Side-chain replacements in a nanobody directed at DNA polymerase III subunit delta

Target, DNA polymerase III subunit delta from Synergistota (possibly a single domain): MSVFSSVLNTEGISEQRDASWKDSSAWKRLLFLASRGAFPHSCAVVIDENLHMHAALGIVRVLLCVNGSGDDDCRVCSAWSGERHPDLVYCGAPSKPPSIDECREIIDAMAYRPVVSSKRVAVVFSADRMMLPAANSLLKLAEEPPEYVHMLFLLTDEKLFLPTLRSRSWSVSLPVPRSGESMPPPQTEEEWIRWIEKNAKSEVDELIVLFAPWISYEVERGAYDKAAALERIRLLIQTKRLSRTMVLDLIVLALKEGIVFEHSFGDLW

Starting nanobody: QVQLVESGGGLVQAGGSLRLSCAASGSDFSYDTFGWYRQAPGKQRELVAAITANGITNYADSVKGRFTLSRDNAKNTVYLQMNSLKPEDTAVYYCNVNGYRSYWGQGTQVTVSS

Co-folded model of the target and the binder:
């Protein structure tokens, strides 16, 4: 267990029940360290696979920014083009662990100084699923990084992360249900009120992560109408541009109020 | 497959000029950063000039005012105009493109005689 994990409050049990991961103290502490130039050279973030890119970009934008804001008019922030930045290199992709060749390319890329910022970042996706040779290839860079290098490992299951990389990395778990877990939605009026307040500003991508665990829970208890409503809301999100307010309203109507939607949710707008 | 092909290198007298070209193929590079690096014998490879997708340029101090980097997105090509060349500019010049991944060319020799 790393000292960094102790400093970051990774014990947010109540946060795991009903909080947006961006509101967690663990996330805020990560961004604080990134903004102050105190971010570790190797950091491992444990979060649901569907959120790996969001978490990575949230950290990298702040880490590279001259002012620590992650979104201002500084020269470094102006160099972003979508998800690409001259001082950011990706290794693998979400749900696709990198090969040893991709890891070797990262090692080569990190040997050169940054282009527009003071730092160069390697984002290593699905690092807990790397084959042993690929994971081993990164050990020297993690042990003796150039002073401008940061490696950010995105993990779904920390137990699968190579122990020697883990021992050289600061690990932080963000409070989001893991893939495959069954988790109940809010069960009482008070729980719903707290959940709605905490999620009023959550992005649609953050809300949709809760659907699989909720569907699993409702199916296990035989509430197939609620599970079906969640699947239809998920389809609407994939096929239409729904605001977070509309998604929140649909969730509440389906799960809290138990309102049956006729035919297609597409008729709601 | 991604390929980067450098051209335009050669032998030139001090004070002369050369224009390097790097043609990239195998992907859409309109959102990526192109760069030129150089490596002199016995030295580490160093950044010479880079141009981002948004047109932000960065030049090494040793080449500012003498070298000009430009890009042609329609041709996926970047150009390095090197004026007022000095013997210390002698090196192998490598093209780089950086986006989701980083790719390198095989290099072109520039030799500046005194």
């Amino acid at each position: 267990m790393s000292v960094f994990s102790s400093v970051l409050n990774t014990e947010g049990i109540s946060e795991q029940r009903d909080a947006s991961w961006k509101d967690s103290s663990a996330w805020k502490r990560l961004l604080f360290l990134a903004s102050r130039g105190a971010f570790p050279h190797s950091c491992a973030v444990v979060i649901d696979e569907n959120l790996h890119m969001h978490a990575a970009l949230g950290i990298v934008r702040v880490l590279l920014c001259v002012n620590g804001s992650g979104d201002d008019d500084c020269r470094v922030c102006s160099a972003w083009s979508g998800e690409r930045h001259p001082d950011l290199v990706y290794c693998g992709a979400p749900s696709k662990p990198p090969s040893i060749d991709e890891c070797r390319e990262i090692i080569d890329a990190m040997a050169y100084r940054p282009v527009v910022s003071s730092k160069r970042v390697a984002v290593v996706f699905s690092a807990d699923r790397m084959m042993l040779p690929a994971a081993n290839s990164l050990l020297k860079l993690a042990e003796e990084p150039p002073e401008y290098v940061h490696m950010l490992f995105l993990l779904t299951d920390e137990k699968l992360f190579l122990p020697t990389l883990r021992s050289r990395s600061w690990s932080v778990s963000l409070p989001v249900p893991r893939s495959g877990e069954s988790m109940p939605p809010p069960q009482t009026e008070e729980e719903w009120i707290r959940w709605i307040e905490k999620n009023a500003k959550s992005e649609v991508d953050e809300l949709i992560v809760l659907f699989a665990p909720w569907i699993s829970y409702e199916v296990e208890r035989g509430a197939y109408d609620k599970a079906a409503a969640l699947e239809r809301i998920r389809l609407l999100i994939q096929t239409k541009r729904l605001s977070r307010t509309m998604v929140l309203d649909l969730i509440v109507l389906a799960l809290k109020e138990g309102i049956v939607f006729e035919h297609s949710f597409g008729d709601l707008w | 497959q991604v390929q980067l092909v450098e051209s335009g290198g050669g032998l030139v007298q001090a004070g002369g000029s050369l224009r390097l070209s790097c043609a990239a193929s195998g992907s859409d590079f309109s959102y990526d950063t192109f760069g030129w690096y150089r490596q002199a014998p016995g030295k580490q490879r160093e950044l010479v000039a880079a141009i981002t997708a948004n047109g932000i340029t960065n030049y090494a101090d040793s080449v500012k005012g003498r070298f000009t980097l430009s890009r042609d997105n329609a041709k996926n090509t970047v150009y390095l105009q090197m004026n007022s060349l000095k013997p210390e500019d002698t090196a192998v010049y490598y093209c780089n493109v950086n986006g989701y991944r980083s790719y390198w060319g095989q290099g072109t020799q520039v030799t500046v005689s005194s």

The site comprised helical target residues, including Arg75, Ala79, Glu102 and Glu105, strand residues Leu88 to Tyr90 and Arg120, and loops bearing Ser81, Glu83, Arg84, Pro86, Tyr112 and Val115. Numbering is sequential along each chain and follows no antibody scheme. All structures and effects came from a prediction model and may not reflect real binding. Each round was compared with the template, the best design up to that point.

In round 1, with p.Asp32Lys in CDR1, predicted affinity fell sharply. Asp32 had formed a salt bridge with target Arg84, whereas the variant could not be placed reliably on the target. Lysine probably turned attraction into repulsion.

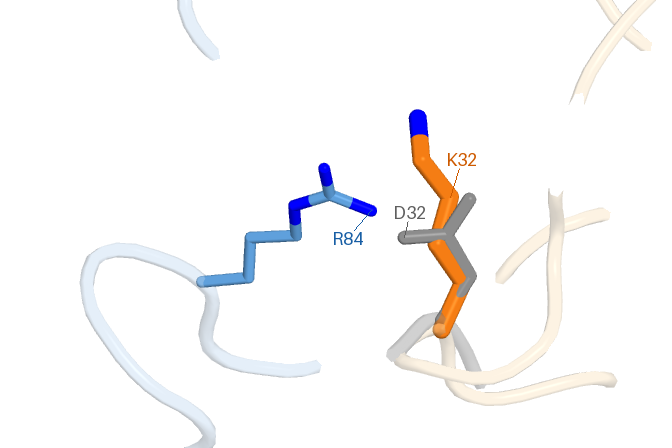
Replacement p.Asp32Lys overlaid on the earlier pose near target Arg84, with the old side chain gray, the new one orange and target residues blue. Here and below, any dashes link polar atoms that lie close in one sampled model; the discussion ignores those that don't recur across predictions.

Round 2 introduced p.Tyr31Leu in CDR1, which left predicted affinity about the same. Tyrosine had rested against target Ser81 and Arg84, and leucine touched only Arg84. The ring appeared dispensable, but without a gain the template kept Tyr31.

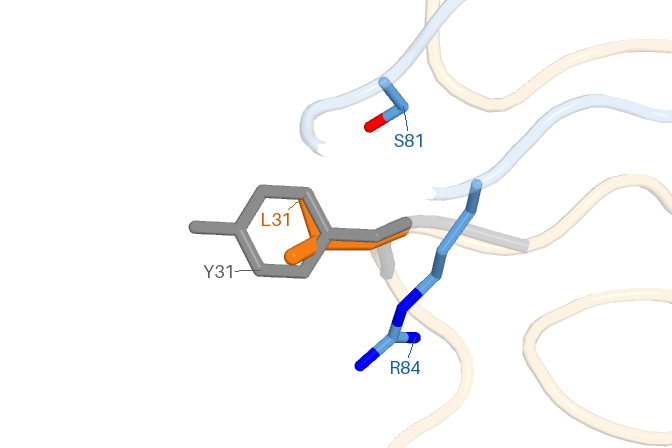
Replacement p.Tyr31Leu beside target Ser81 and Arg84.

When the binder acquired p.Asn98Gln in CDR3 in round 3, the modelled complex became much more stable. Asparagine had hydrogen-bonded to the backbone of target Pro86. Glutamine kept that bond and added others to the Leu88 backbone and to Arg120, presumably because its extra methylene brought the amide within reach. This variant became the template.

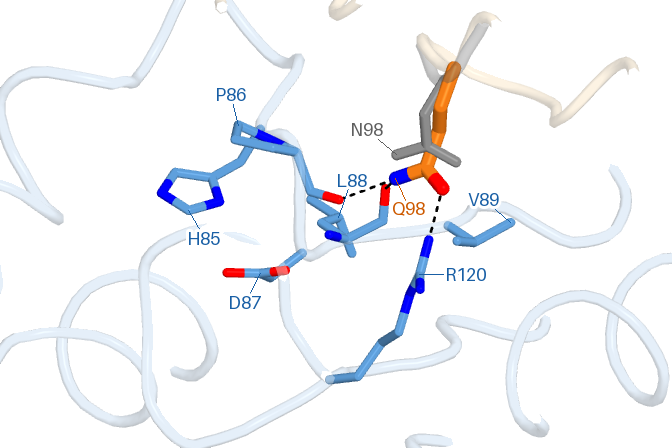
Replacement p.Asn98Gln with target His85 to Val89 and Arg120.

With p.Arg101Tyr in CDR3 in round 4, expected affinity dropped steeply. Arginine had formed a salt bridge with target Glu105, but the uncharged tyrosine found no lasting partner. Binder Tyr100 also lost its hydrogen bond to target Glu83, although binder Tyr31 gained contact with Ser81.

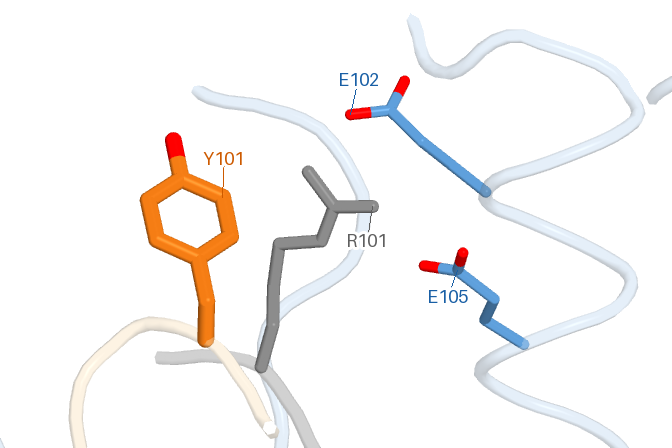
Replacement p.Arg101Tyr near target Glu102 and Glu105.

In round 5, p.Tyr100Ile in CDR3 greatly lowered predicted affinity. Tyrosine had hydrogen-bonded to target Glu83, lain against Arg84 and Tyr90, and shared a backbone-to-backbone hydrogen bond with Tyr90. Isoleucine, lacking the ring and hydroxyl, retained only the Arg84 contact. Binder Gln98 also lost its bond to target Leu88.

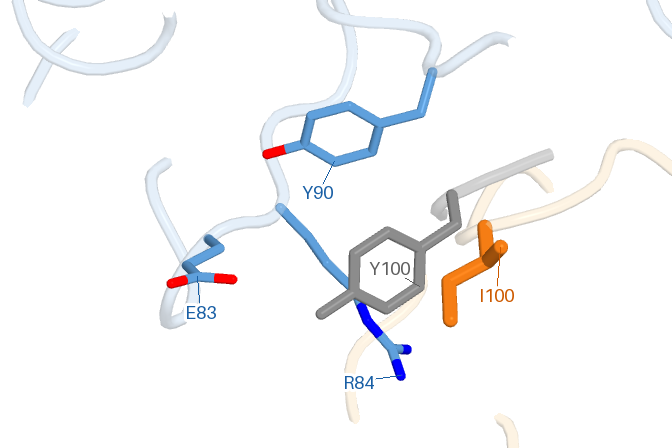
Replacement p.Tyr100Ile among target Glu83, Arg84 and Tyr90.

Once the binder carried p.Thr33Tyr in CDR1 in round 6, the computed complex was far less stable. Threonine had sat against target Pro86, and no dependable binding arrangement emerged with tyrosine. The space there was probably too tight for an aromatic ring.

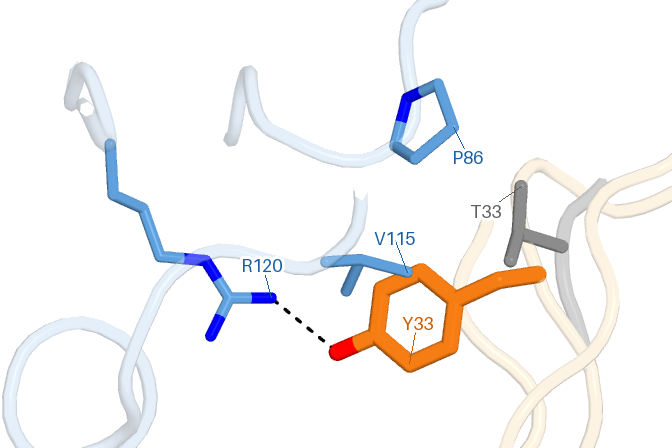
Replacement p.Thr33Tyr with target Pro86, Val115 and Arg120.

With p.Tyr100Leu in round 7, predicted affinity declined markedly. Leucine preserved tyrosine's contacts with target Arg84 and Tyr90 but lost the hydrogen bonds to Glu83 and the Tyr90 backbone. The bond from binder Gln98 to target Leu88 again disappeared. Nonpolar contact alone seemed insufficient.

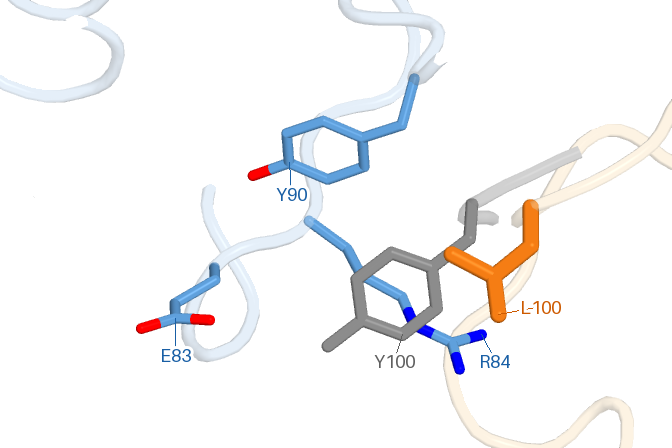
Replacement p.Tyr100Leu among target Glu83, Arg84 and Tyr90.

Round 8 introduced p.Thr33Ser, which raised predicted affinity. Serine touched target Pro86 as threonine had, and the new contacts arose elsewhere. Binder Asp28 met target Arg84 and formed a salt bridge with it, while binder Thr52 reached target Ala79. Removing a methyl group may have let the loops settle closer, consistent with the poor tolerance of tyrosine here. The variant, carrying Ser33 and Gln98, became the template.

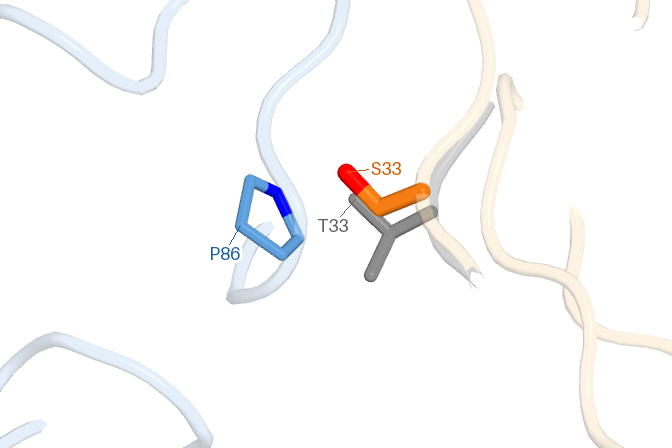
Replacement p.Thr33Ser beside target Pro86.

When the binder acquired p.Arg101Lys in round 9, the modelled complex remained about as stable. In this template, arginine formed salt bridges with target Glu102 and Glu105, while lysine paired with Glu102 alone. Keeping a positive charge beside these acidic residues apparently sufficed. The template retained Arg101.

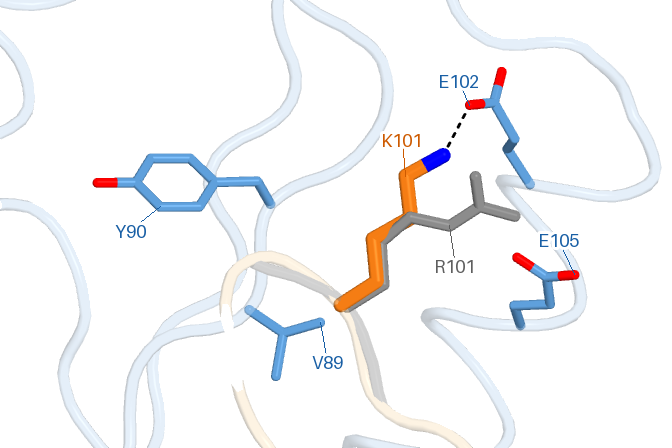
Replacement p.Arg101Lys with target Val89, Tyr90, Glu102 and Glu105.

With p.Arg101Asn in round 10, expected affinity decreased. Asparagine exchanged the salt bridges to target Glu102 and Glu105 for a hydrogen bond to the Tyr90 backbone. This probably compensated only partly for the missing charge, although the penalty was milder than that of tyrosine in the earlier template.

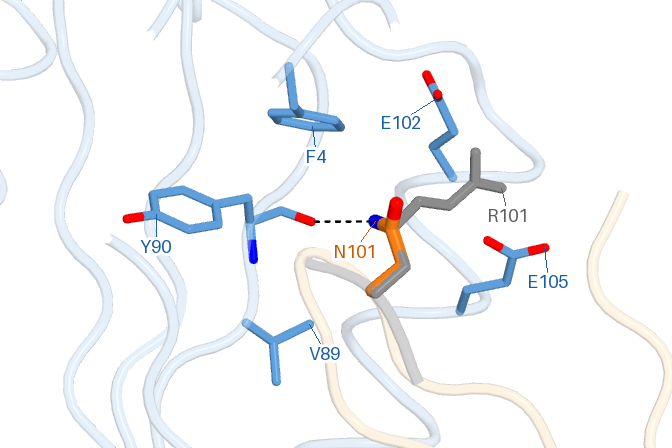
Replacement p.Arg101Asn with target Phe4, Val89, Tyr90, Glu102 and Glu105.

In round 11, p.Ile56Leu in CDR2 kept predicted affinity essentially unchanged. Isoleucine had lain across target Arg75, Ser78 and Ala79, and leucine touched only Arg75. This helical surface seemed to tolerate either branching pattern, and Ile56 stayed in the template.

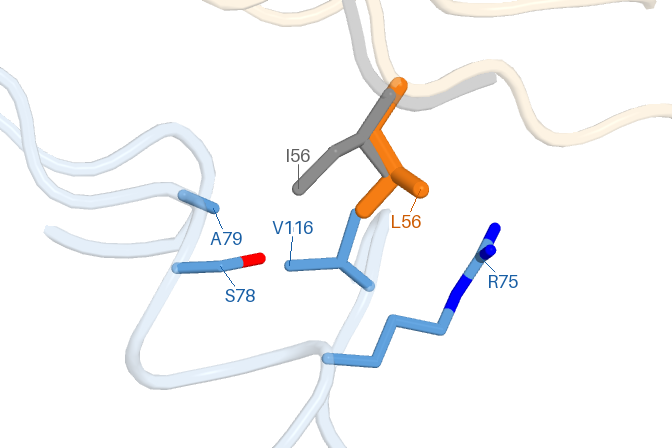
Replacement p.Ile56Leu with target Arg75, Ser78, Ala79 and Val116.

Once the binder carried p.Asp32Tyr in round 12, the computed complex was much less stable. The aspartate that had paired with target Arg84 was gone, and the variant's position on the target was uncertain. Since neutral tyrosine fared as poorly as lysine, loss of the negative charge was a likely shared cause, though added bulk could also have contributed.

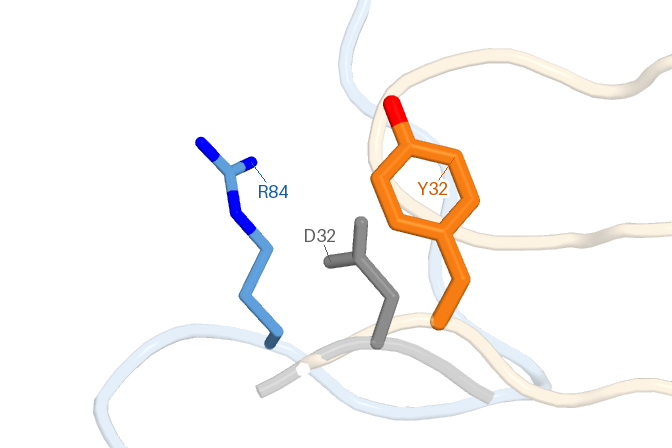
Replacement p.Asp32Tyr near target Arg84.

With p.Tyr100Trp in round 13, predicted affinity fell. Tryptophan kept the contact and backbone bond with target Tyr90 but gave up Glu83 and Arg84. It instead met Met53, Ala93, Pro94 and Phe125 and hydrogen-bonded to the Gly92 backbone. Elsewhere, binder Arg101 gained close contact with target Glu102, while binder Tyr31 and Thr52 lost touch with Arg84 and Ala79, respectively. The new surface may have softened the loss relative to isoleucine and leucine without replacing tyrosine's interactions.

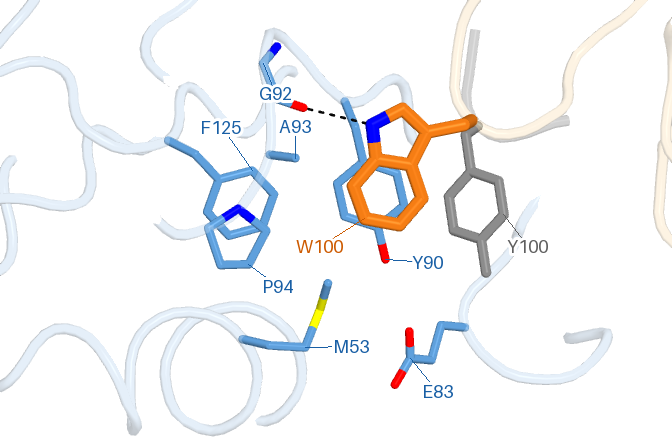
Replacement p.Tyr100Trp with target Met53, Glu83, Tyr90, Gly92, Ala93, Pro94 and Phe125.

Round 14 introduced p.Tyr100Thr, which severely reduced predicted affinity. Threonine retained the contacts with target Arg84 and Tyr90 and the backbone bond, but its short side chain made no hydrogen bond to Glu83. Every replacement at this position lacked that bond, suggesting that it mattered, and the smaller penalty for tryptophan suggested that an aromatic ring also helped.

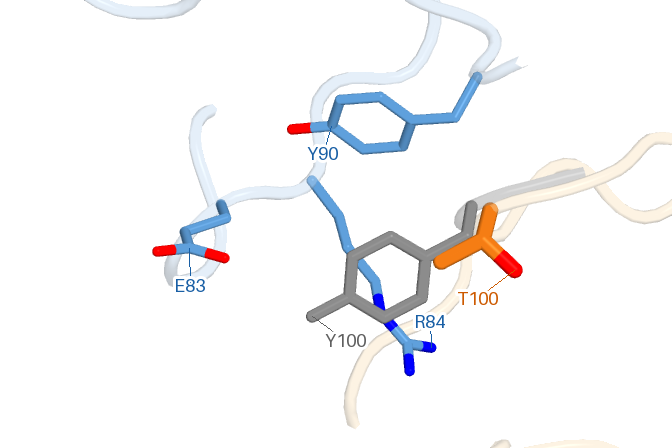
Replacement p.Tyr100Thr among target Glu83, Arg84 and Tyr90.

The best design overall combined p.Thr33Ser and p.Asn98Gln. Its predicted binding was far better than that of the starting nanobody, and its interface was modelled with confidence.

Final nanobody: QVQLVESGGGLVQAGGSLRLSCAASGSDFSYDSFGWYRQAPGKQRELVAAITANGITNYADSVKGRFTLSRDNAKNTVYLQMNSLKPEDTAVYYCNVQGYRSYWGQGTQVTVSS

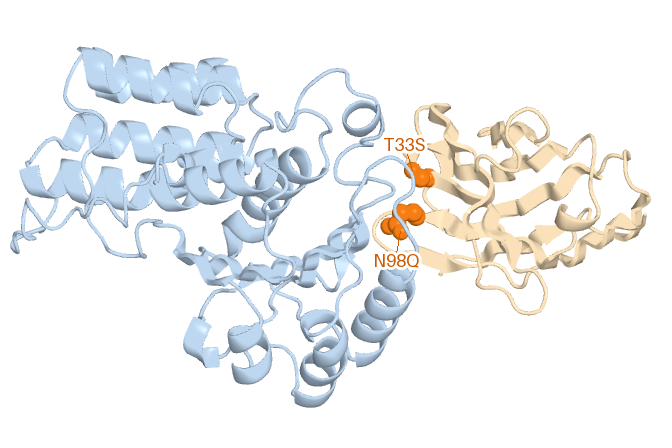
The final complex, with the target pale blue, the binder pale orange and the side chains that differ from the start as orange spheres.

The predictions favored an interface carried by CDR1 and CDR3. They called for aspartate at binder position 32 facing target Arg84, a small serine at 33 against Pro86, and glutamine at 98 reaching the Leu88 backbone and Arg120. Position 100 did best with tyrosine, which linked Glu83, Arg84 and Tyr90, and position 101 with arginine or lysine near Glu102 and Glu105. Positions 31 and 56 accepted leucine without benefit. Contacts from binder framework residues Tyr37, Arg45 and Trp104 to target Tyr112 were present in both the starting and final models but went untested. The changes to avoid, according to the predictions, were loss of the acid at 32, bulk at 33, departure from tyrosine at 100 and a neutral side chain at 101.